The target is a DUF3175 domain-containing protein from Sphingomonas, and the sequence here may be a single domain of it.

Target sequence: MAAAHKWSLDVTEHSDALDLEKDVFTRDDPRAIALSLKRSAEHSHRRKGTPFQSAMSMLTFYINRAGEDLPAKQKKVLEKAKEELRAAFGR

The binder is a nanobody, numbered sequentially along its chain rather than by an antibody scheme.

Starting sequence: QVQLQESGGGLVQPGGSLRLSCAASGFTLSDFLLRWYRQAPGEEREFVAFIFNGNYNTNYADSVKGRFTISRDNGKNTLYLQMNSLKPEDTAVYFCVADNMGGFESWGQGTQVTVSS

Folding the sequences together gives this model.
């Protein structure tokens, strides 16, 4: 696949400064997940979009790529976290 | 160019341990979703474990939970799978996979693990 070039120039390769909190995606509470992602995104100065866009993109990526390998219950929690993320950013 | 090379496979007795390594070149592992998959002859590939954005966001297939540990070492740019209490059912070719938000995906060549008397 040749799609990798989009991000390889940049900060995401060195995004140790954009650290997610411990166990963020395994939490049971969708709101807790969303607030954690919001904090991580707002702390970052290396994101390409708004904090909301970056947080939502990361959550969506995780659901789409890692979610293949998660129990259905946890996948539902993560889908609800999208709604909570929108609320946390006033959307 | 992203490249992944697995190593550390081999023959081990039931109950034994083995540590697989997956060395990355051409990129740093830090923002990648990193996974181990395995495939036994005649079977579909099976998820084993993943790690995302550091050593604190991990997940395991039920069949390996409590026996296998996924981790990474930033200084060596290497993903690991520590496999303890190995069973004949763990016999397979093990693949590492790196995947990112830009749609990039890379697979290693695989390393054979054989658990037999």
């Amino acid at each position: 696949m040749a799609a990798a070039h989009k991000w390889s120039l940049d900060v995401t390769e060195h995004s140790d400064a954009l650290d997610l909190e411990k166990d963020v995606f395994t939490r049971d509470d969708p709101r807790a997940i969303a607030l954690s992602l919001k904090r991580s995104a707002e702390h970052s100065h290396r994101r390409k979009g708004t904090p909301f866009q970056s947080a939502m993109s990361m959550l969506t990526f995780y659901i789409n790529r890692a979610g293949e390998d998660l129990p259905a219950k946890q996948k539902k929690v993560l889908e609800k976290a999208k709604e909570e993320l929108r609320a946390a950013f006033g959307r | 160019q992203v490249q992944l090379q697995e190593s550390g496979g081999g023959l081990v007795q039931p109950g034994g341990s083995l540590r697989l390594s997956c060395a990355a070149s051409g990129f740093t592992l830090s923002d990648f979703l990193l996974r181990w998959y395995r495939q036994a002859p005649g079977e579909e590939r099976e998820f084993v474990a993943f790690i995302f954005n550091g050593n604190y966001n991990t997940n395991y297939a039920d069949s390996v939970k409590g026996r296998f540990t996924i981790s990474r070492d930033n200084g060596k740019n290497t993903l690991y799978l520590q496999m303890n209490s190995l069973k004949p059912e763990d016999t397979a070719v093990y693949f590492c996979v790196a995947d990112n938000m830009g749609g990039f995906e890379s697979w290693g060549q695989g390393t054979q693990v054989t658990v037999s008397s």

The target site is mostly helical, including the stretches from Trp7 to Asp16 and Ser57 to Ala66, with loops contributing residues such as Leu20, Lys22 and Asp69. All structures and binding effects here are computed, not measured. Changes are always made in the binder, and the starting design is the first running best.

## Variant 1

Problem: Phe27Tyr/Leu33Pro/Gly102Phe alters CDR1 and CDR3. Leu33 rests on the target's Phe61, Arg65 and Ala66, Gly102 grazes Lys6 and Trp7, and Phe27 has no consistent partner. How does predicted binding compare with the running best?

Solution: It is far worse, and no reliable pose emerges. Proline may distort the backbone and sacrifice leucine's packing, though the other changes could contribute.

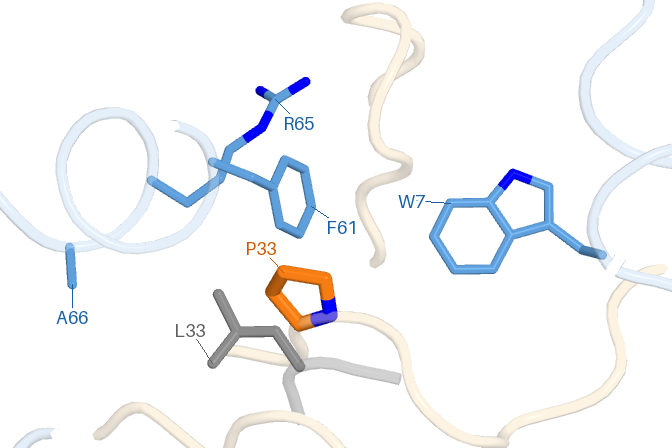
Leu33Pro near the target's Phe61, Arg65 and Ala66, with the old side chain gray, the new one orange and target residues blue. Here and below, any dashes link polar atoms that lie close in one sampled model; the text follows the consensus of the predictions, so the two can differ.

## Variant 2

Problem: Binder Asp31 hydrogen-bonds to the target's Ser15, Asn57 bonds to the backbone of Glu21, Asp23 and Val24, and Asn100 lies against Trp7. How does Asp31Thr/Asn57Lys/Asn100Leu look for binding?

Solution: Very poor; predicted binding deteriorates sharply and the placement is uncertain. One possible cause is that lysine cannot reproduce the short amide's backbone bonds.

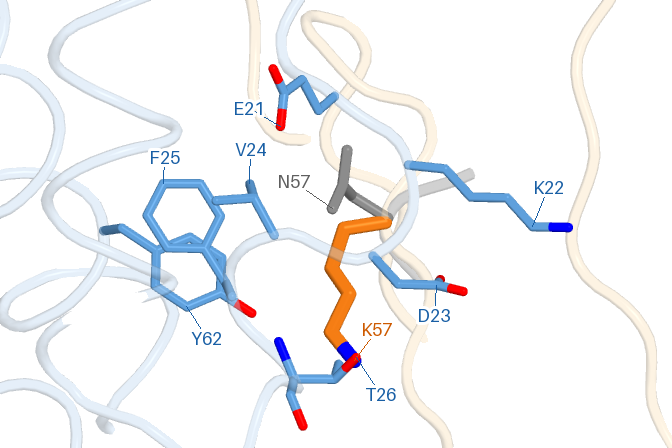
Asn57Lys overlaid on the earlier design's pose, beside target residues Glu21 to Thr26.

## Variant 3

Problem: Binder Arg35 bonds to the target's Arg65 backbone and forms salt bridges with Glu68 and Asp69. Phe52 nestles among Leu20, Phe25, Met58, Phe61 and Tyr62. Is Arg35Asn/Phe52Trp positive, negative or null for affinity?

Solution: Strongly negative, by prediction, with no dependable pose. Asparagine gives up the charge pairing, and tryptophan may crowd the hydrophobic pocket.

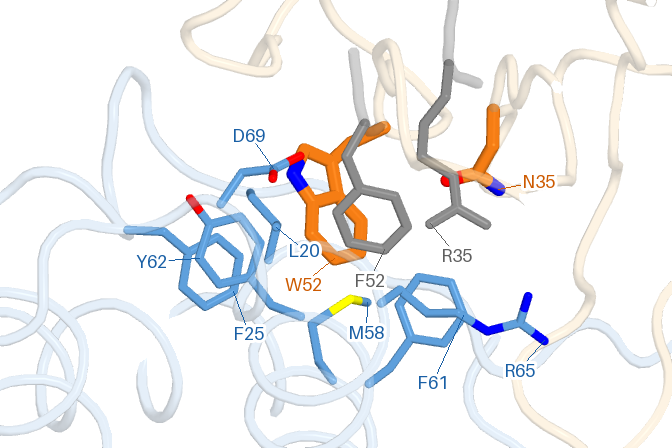
Arg35Asn/Phe52Trp with the target's Phe25, Phe61, Tyr62 and Asp69.

## Variant 4

Problem: Binder Gly26 makes no lasting contact, while Asn100 touches the target's Trp7. Does Gly26Leu/Asn100Arg hurt or help binding?

Solution: Neither, in the prediction, so the running best stays. Leu26 finds no partner and Arg100 only brushes Phe61. Binder Glu105 loses its salt bridge to the target's Arg65, but like-charge crowding between Arg35 and Arg65 also disappears, perhaps compensating.

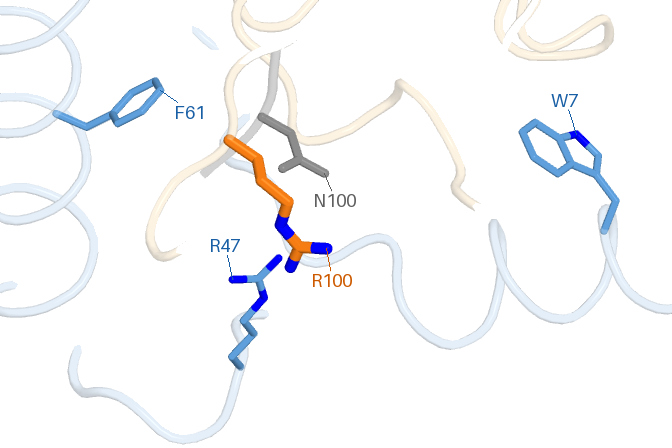
Asn100Arg with the target's Trp7, Arg47 and Phe61.

## Variant 5

Problem: In CDR2, Asn53 touches the target's Leu20 and bonds to its backbone, while Tyr56 leans on Lys22. Is Asn53Tyr/Tyr56Thr expected to enhance or reduce affinity?

Solution: It is expected to reduce it. The pose is too uncertain to read contacts from, but a bulky ring may fit poorly where the small amide sat.

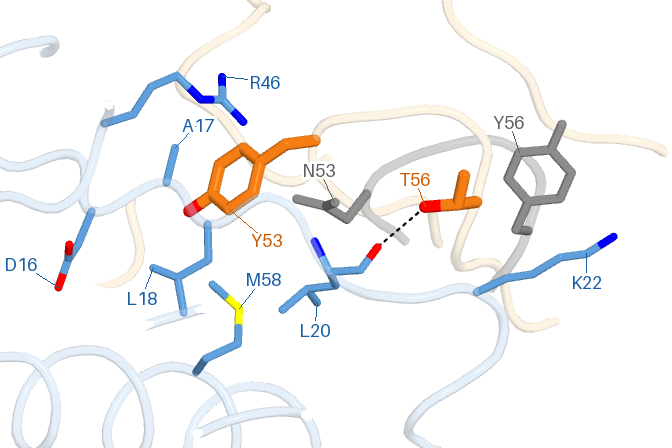
Asn53Tyr/Tyr56Thr near the target's Leu18, Leu20 and Lys22.

## Variant 6

Problem: Binder Arg35 pairs with the target's Glu68 and Asp69, and Asn53 and Asn57 bond to its backbone between Leu20 and Val24. What is the binding consequence of Arg35Ala/Asn53Ile/Asn57Ile?

Solution: Greatly reduced predicted binding, without a trustworthy pose. The new side chains can form neither hydrogen bonds nor salt bridges, a likely explanation.

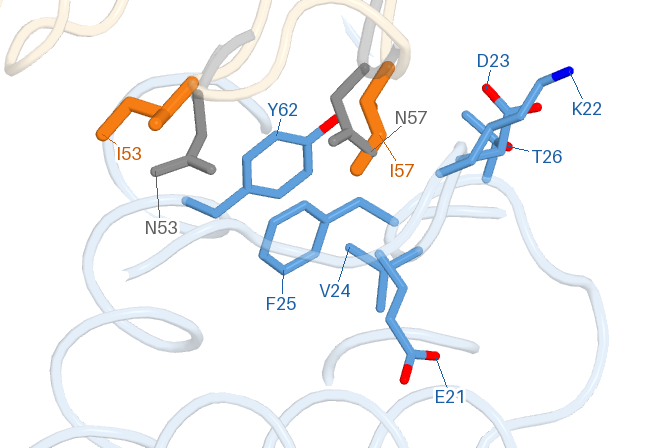
Asn53Ile/Asn57Ile overlaid on the earlier design's pose, near target residues Glu21 to Thr26.

## Variant 7

Problem: Binder Asp31 bonds to the target's Ser15, and Tyr56 lies along Lys22. Following Asp31Gly/Tyr56Ser, how does the binder compare with the running best?

Solution: It is predicted to bind better and becomes the running best. Gly31 skims Ser15 and Asp16, while Ser56 makes a backbone-to-backbone hydrogen bond with Asp23. Binder Asn57 now presses on Asp23, and Met101 gains packing and a backbone bond with Ser15. Smaller side chains may let the loops settle closer.

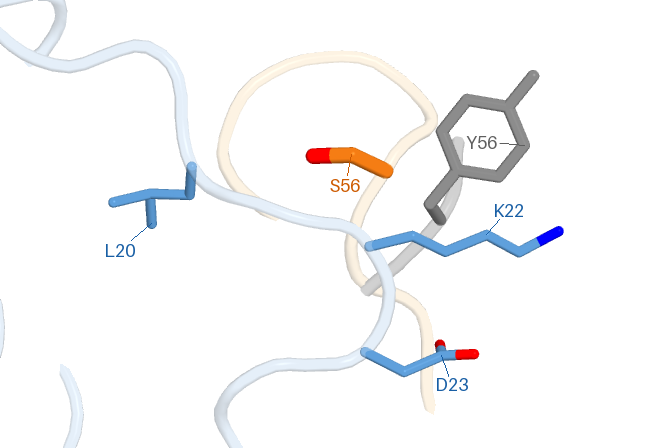
Tyr56Ser with the target's Leu20, Lys22 and Asp23.

## Variant 8

Problem: Binder Leu33 covers the target's Phe61, Arg65 and Ala66, and Ser56 bonds to Asp23. Asn100 now touches Trp7 and Val11 and bonds to the Lys6 backbone. How does Leu33Lys/Ser56Arg/Asn100Phe look?

Solution: Very poor; modelled binding falls steeply, leaving no credible pose. Lys33 would bring positive charge onto a largely nonpolar patch beside Arg65, one plausible cause.

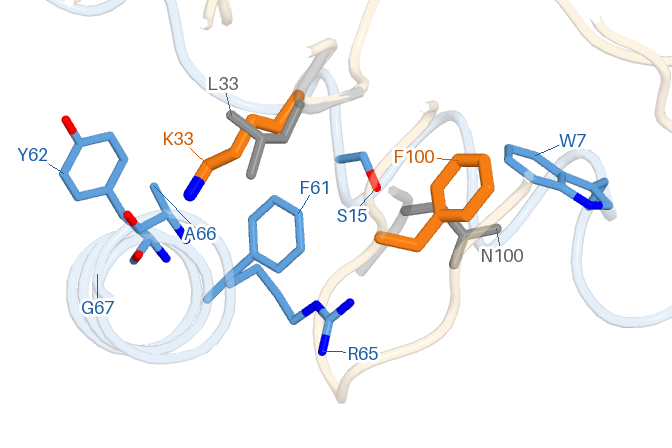
Leu33Lys/Asn100Phe overlaid on the earlier design's pose, with the target's Trp7, Phe61 and Arg65.

## Variant 9

Problem: In CDR3, Met101 bonds to the target's Ser15 and fits against it, Ser57, Met58 and Phe61. Phe104 contacts Lys6 and Trp7. Rate Met101Asp/Phe104Met as positive, negative or null.

Solution: Negative, according to the prediction. Asp101 bonds to His14 and still touches Phe61 but leaves its other partners, and Met104 keeps only Trp7. A short, charged side chain probably fills methionine's space poorly.

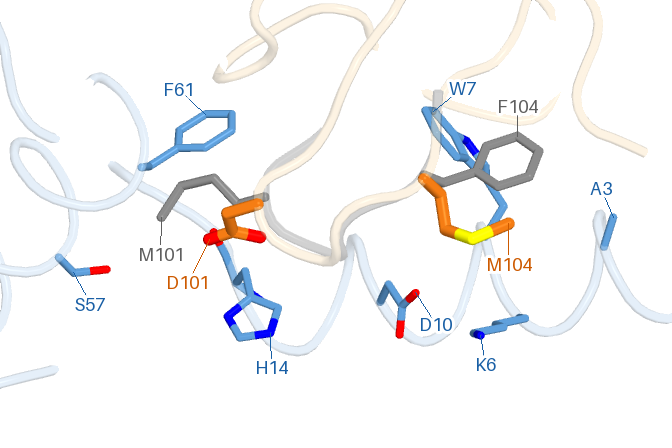
Met101Asp/Phe104Met with the target's Trp7, His14, Ser57 and Phe61.

## Variant 10

Problem: Binder Leu33 sits on the target's Phe61, Arg65 and Ala66, and Ser56 pairs its backbone with Asp23. Does Leu33Arg/Ser56Val hurt or help?

Solution: It hurts predicted binding badly, and no clear pose is found. Arginine, like lysine, may be repelled by Arg65, although both variants also replace Ser56.

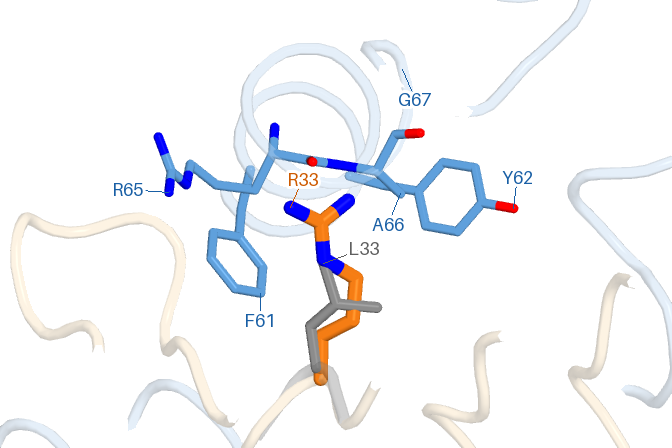
Leu33Arg overlaid on the earlier design's pose, with the target's Phe61, Arg65 and Ala66.

## Variant 11

Problem: Binder Phe52 occupies the pocket around the target's Phe25 and Phe61, Asn57 grips the backbone around Asp23, and Ser106 touches Trp7. Should Phe52Met/Asn57Ser/Ser106Gly enhance or reduce affinity?

Solution: A large reduction is expected, with the binder's position unresolved. Methionine lacks the flat ring that presumably suits this aromatic pocket, and serine may fall short of asparagine's partners.

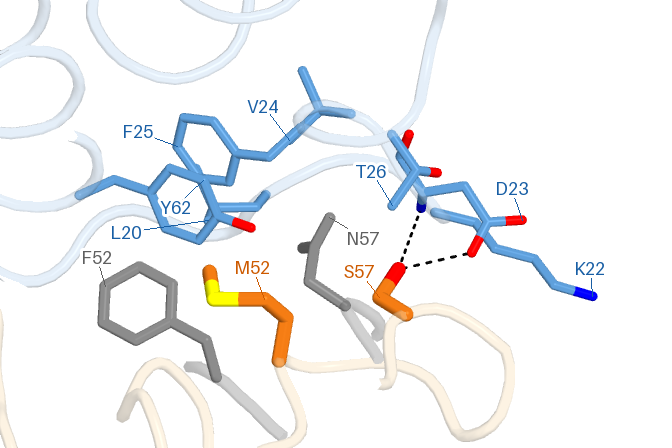
Phe52Met/Asn57Ser with the target's Leu20, Asp23, Phe25 and Tyr62.

## Variant 12

Problem: Binder Ser56 bonds to the target's Asp23, Gly102 lightly touches Val11, and Ser106 meets Trp7. What does Ser56Tyr/Gly102Asp/Ser106Thr mean for binding?

Solution: Reduced predicted binding. Asp102 bonds to His14, but Thr106 loses steady contact and Tyr56 trades the Asp23 bond for its earlier place on Lys22. Binder Asn53 and Asn57 lose their bonds to Leu20 and Glu21, suggesting that CDR2 sits less snugly.

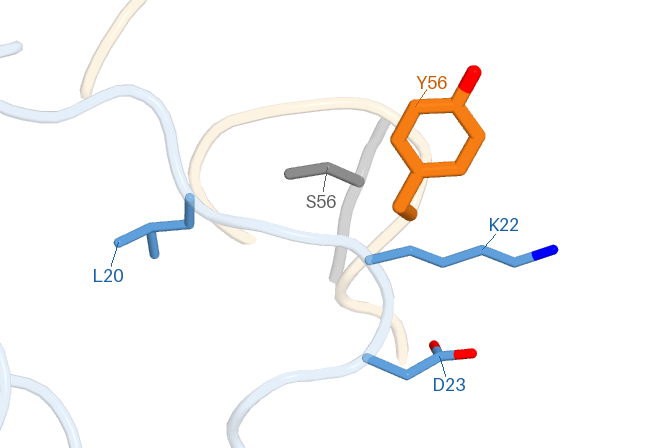
Ser56Tyr with the target's Leu20, Lys22 and Asp23.

## Variant 13

Problem: Binder Ser30 grazes the target's Thr12 and Asp16, Phe32 rests on Trp7, and Asn100 contacts Lys6, Trp7 and Val11. Following Ser30Arg/Phe32Met/Asn100Gly, how does binding compare with the running best?

Solution: It is computed to be better, and these changes are kept. Arg30 forms a salt bridge with Asp16, Met32 lies on Thr12, and Gly100 just brushes Val11, Ser15 and Phe61. Some packing on Lys6 and Trp7 is lost, which the new charge pair may outweigh.

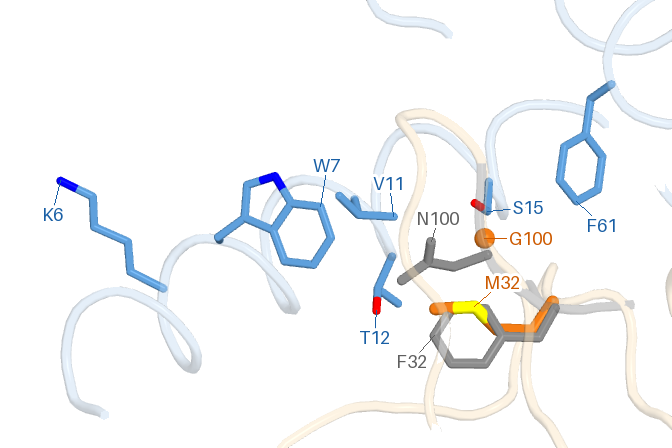
Phe32Met/Asn100Gly with the target's Trp7, Val11, Thr12 and Ser15.

## Variant 14

Problem: Binder Leu29 has no regular partner, while Glu105 forms a salt bridge with the target's Arg65. How does Leu29Ile/Glu105Arg look for binding?

Solution: Poor; predicted binding deteriorates. Ile29 also lacks contact, and Arg105 faces Arg65 with the same charge. The pose shifts, and binder Met101 moves its backbone bond from Ser15 to His14. Repulsion is the likely cause.

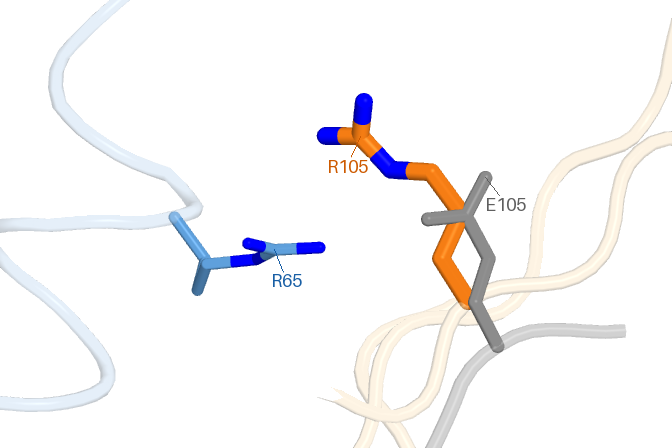
Glu105Arg beside the target's Arg65.

## Variant 15

Problem: Binder Thr28 touches the target's Thr12, and Phe52 fills the pocket between Leu20 and Tyr62. Asn53 rests on Leu20 and now bonds to the Leu18 backbone. Is Thr28Ile/Phe52Tyr/Asn53Tyr positive, negative or null?

Solution: Strongly negative, the prediction says. Ile28 leaves Thr12, Tyr52 stays in the pocket but loses Leu20, and Tyr53 lies on Leu20 and Met58 without the backbone bond. The added bulk may explain why the binder shifts and its Met101 loses Met58 and the Ser15 bond.

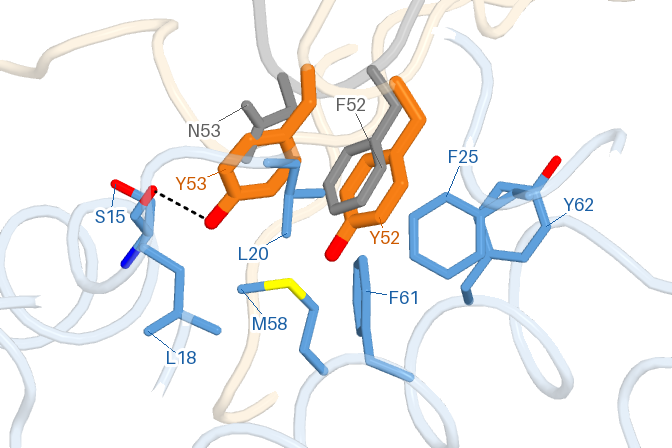
Phe52Tyr/Asn53Tyr with the target's Leu20, Phe25, Met58 and Phe61.

## Variant 16

Problem: Binder Leu29 makes no steady contact, and Gly102 only skims the target's Trp7. Does Leu29Ile/Gly102Met hurt or help?

Solution: It helps predicted binding, and both changes are kept. Met102 lies across Asp10, Val11 and His14, and Met32 reaches Val11, though Asn53 loses its Leu18 bond. Ile29 still has no partner, so Met102 probably contributes more. Its flexible, uncharged chain may suit this helix better than the phenylalanine or aspartate tried earlier.

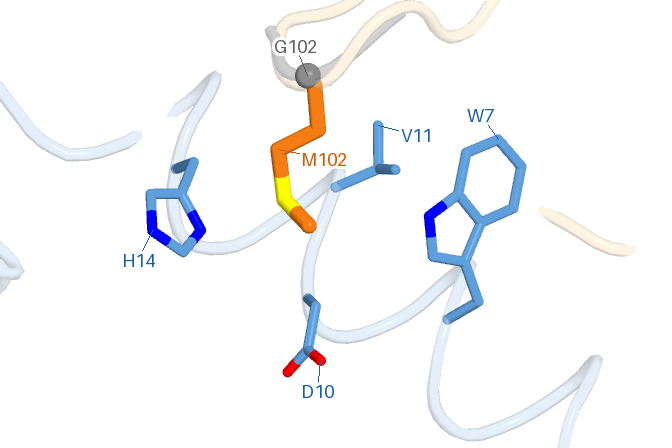
Gly102Met with the target's Trp7, Asp10, Val11 and His14.

## What this target wants

The best design overall carries Leu29Ile/Ser30Arg/Asp31Gly/Phe32Met/Tyr56Ser/Asn100Gly/Gly102Met. It is predicted to bind far better than the starting design, with moderate confidence in its interface.

Final sequence: QVQLQESGGGLVQPGGSLRLSCAASGFTIRGMLLRWYRQAPGEEREFVAFIFNGNSNTNYADSVKGRFTISRDNGKNTLYLQMNSLKPEDTAVYFCVADGMMGFESWGQGTQVTVSS

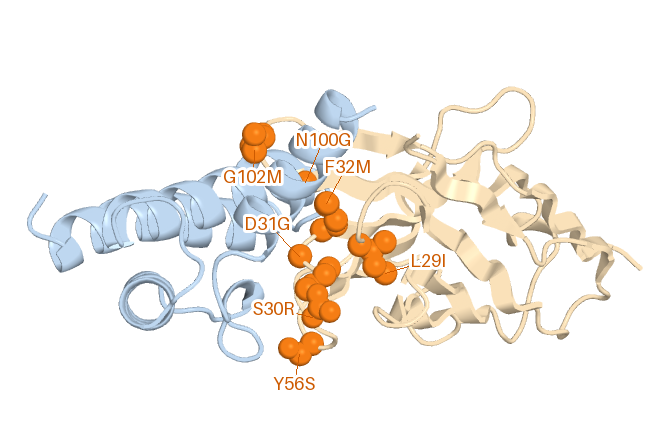
The final complex, with the target pale blue, the binder pale orange and side chains that differ from the start as orange spheres.

Changes always come in groups here, so preferences at single positions are inferences. The predictions favor a hydrophobic core of binder Leu33, Phe50, Phe52 and Met101 against the target helix bearing Met58, Phe61, Tyr62 and Ala66. Flexible methionines at 32 and 102, with Phe104, extend the coverage around the target's Val11.

Around that core, they favor complementary charges: binder Arg30 for the target's Asp16, Arg35 for Asp69, and Asp99 and Glu105 for Arg65. They also favor small binder residues, with glycine at 31 and 100, serine at 56, and asparagine at 53 and 57, although those asparagines end up packing rather than hydrogen-bonding.

The predictions argue against proline or positive charge at binder position 33, arginine at 105, aspartate at 101, bulky side chains at 53, and replacing Arg35, Phe52 or Asn57.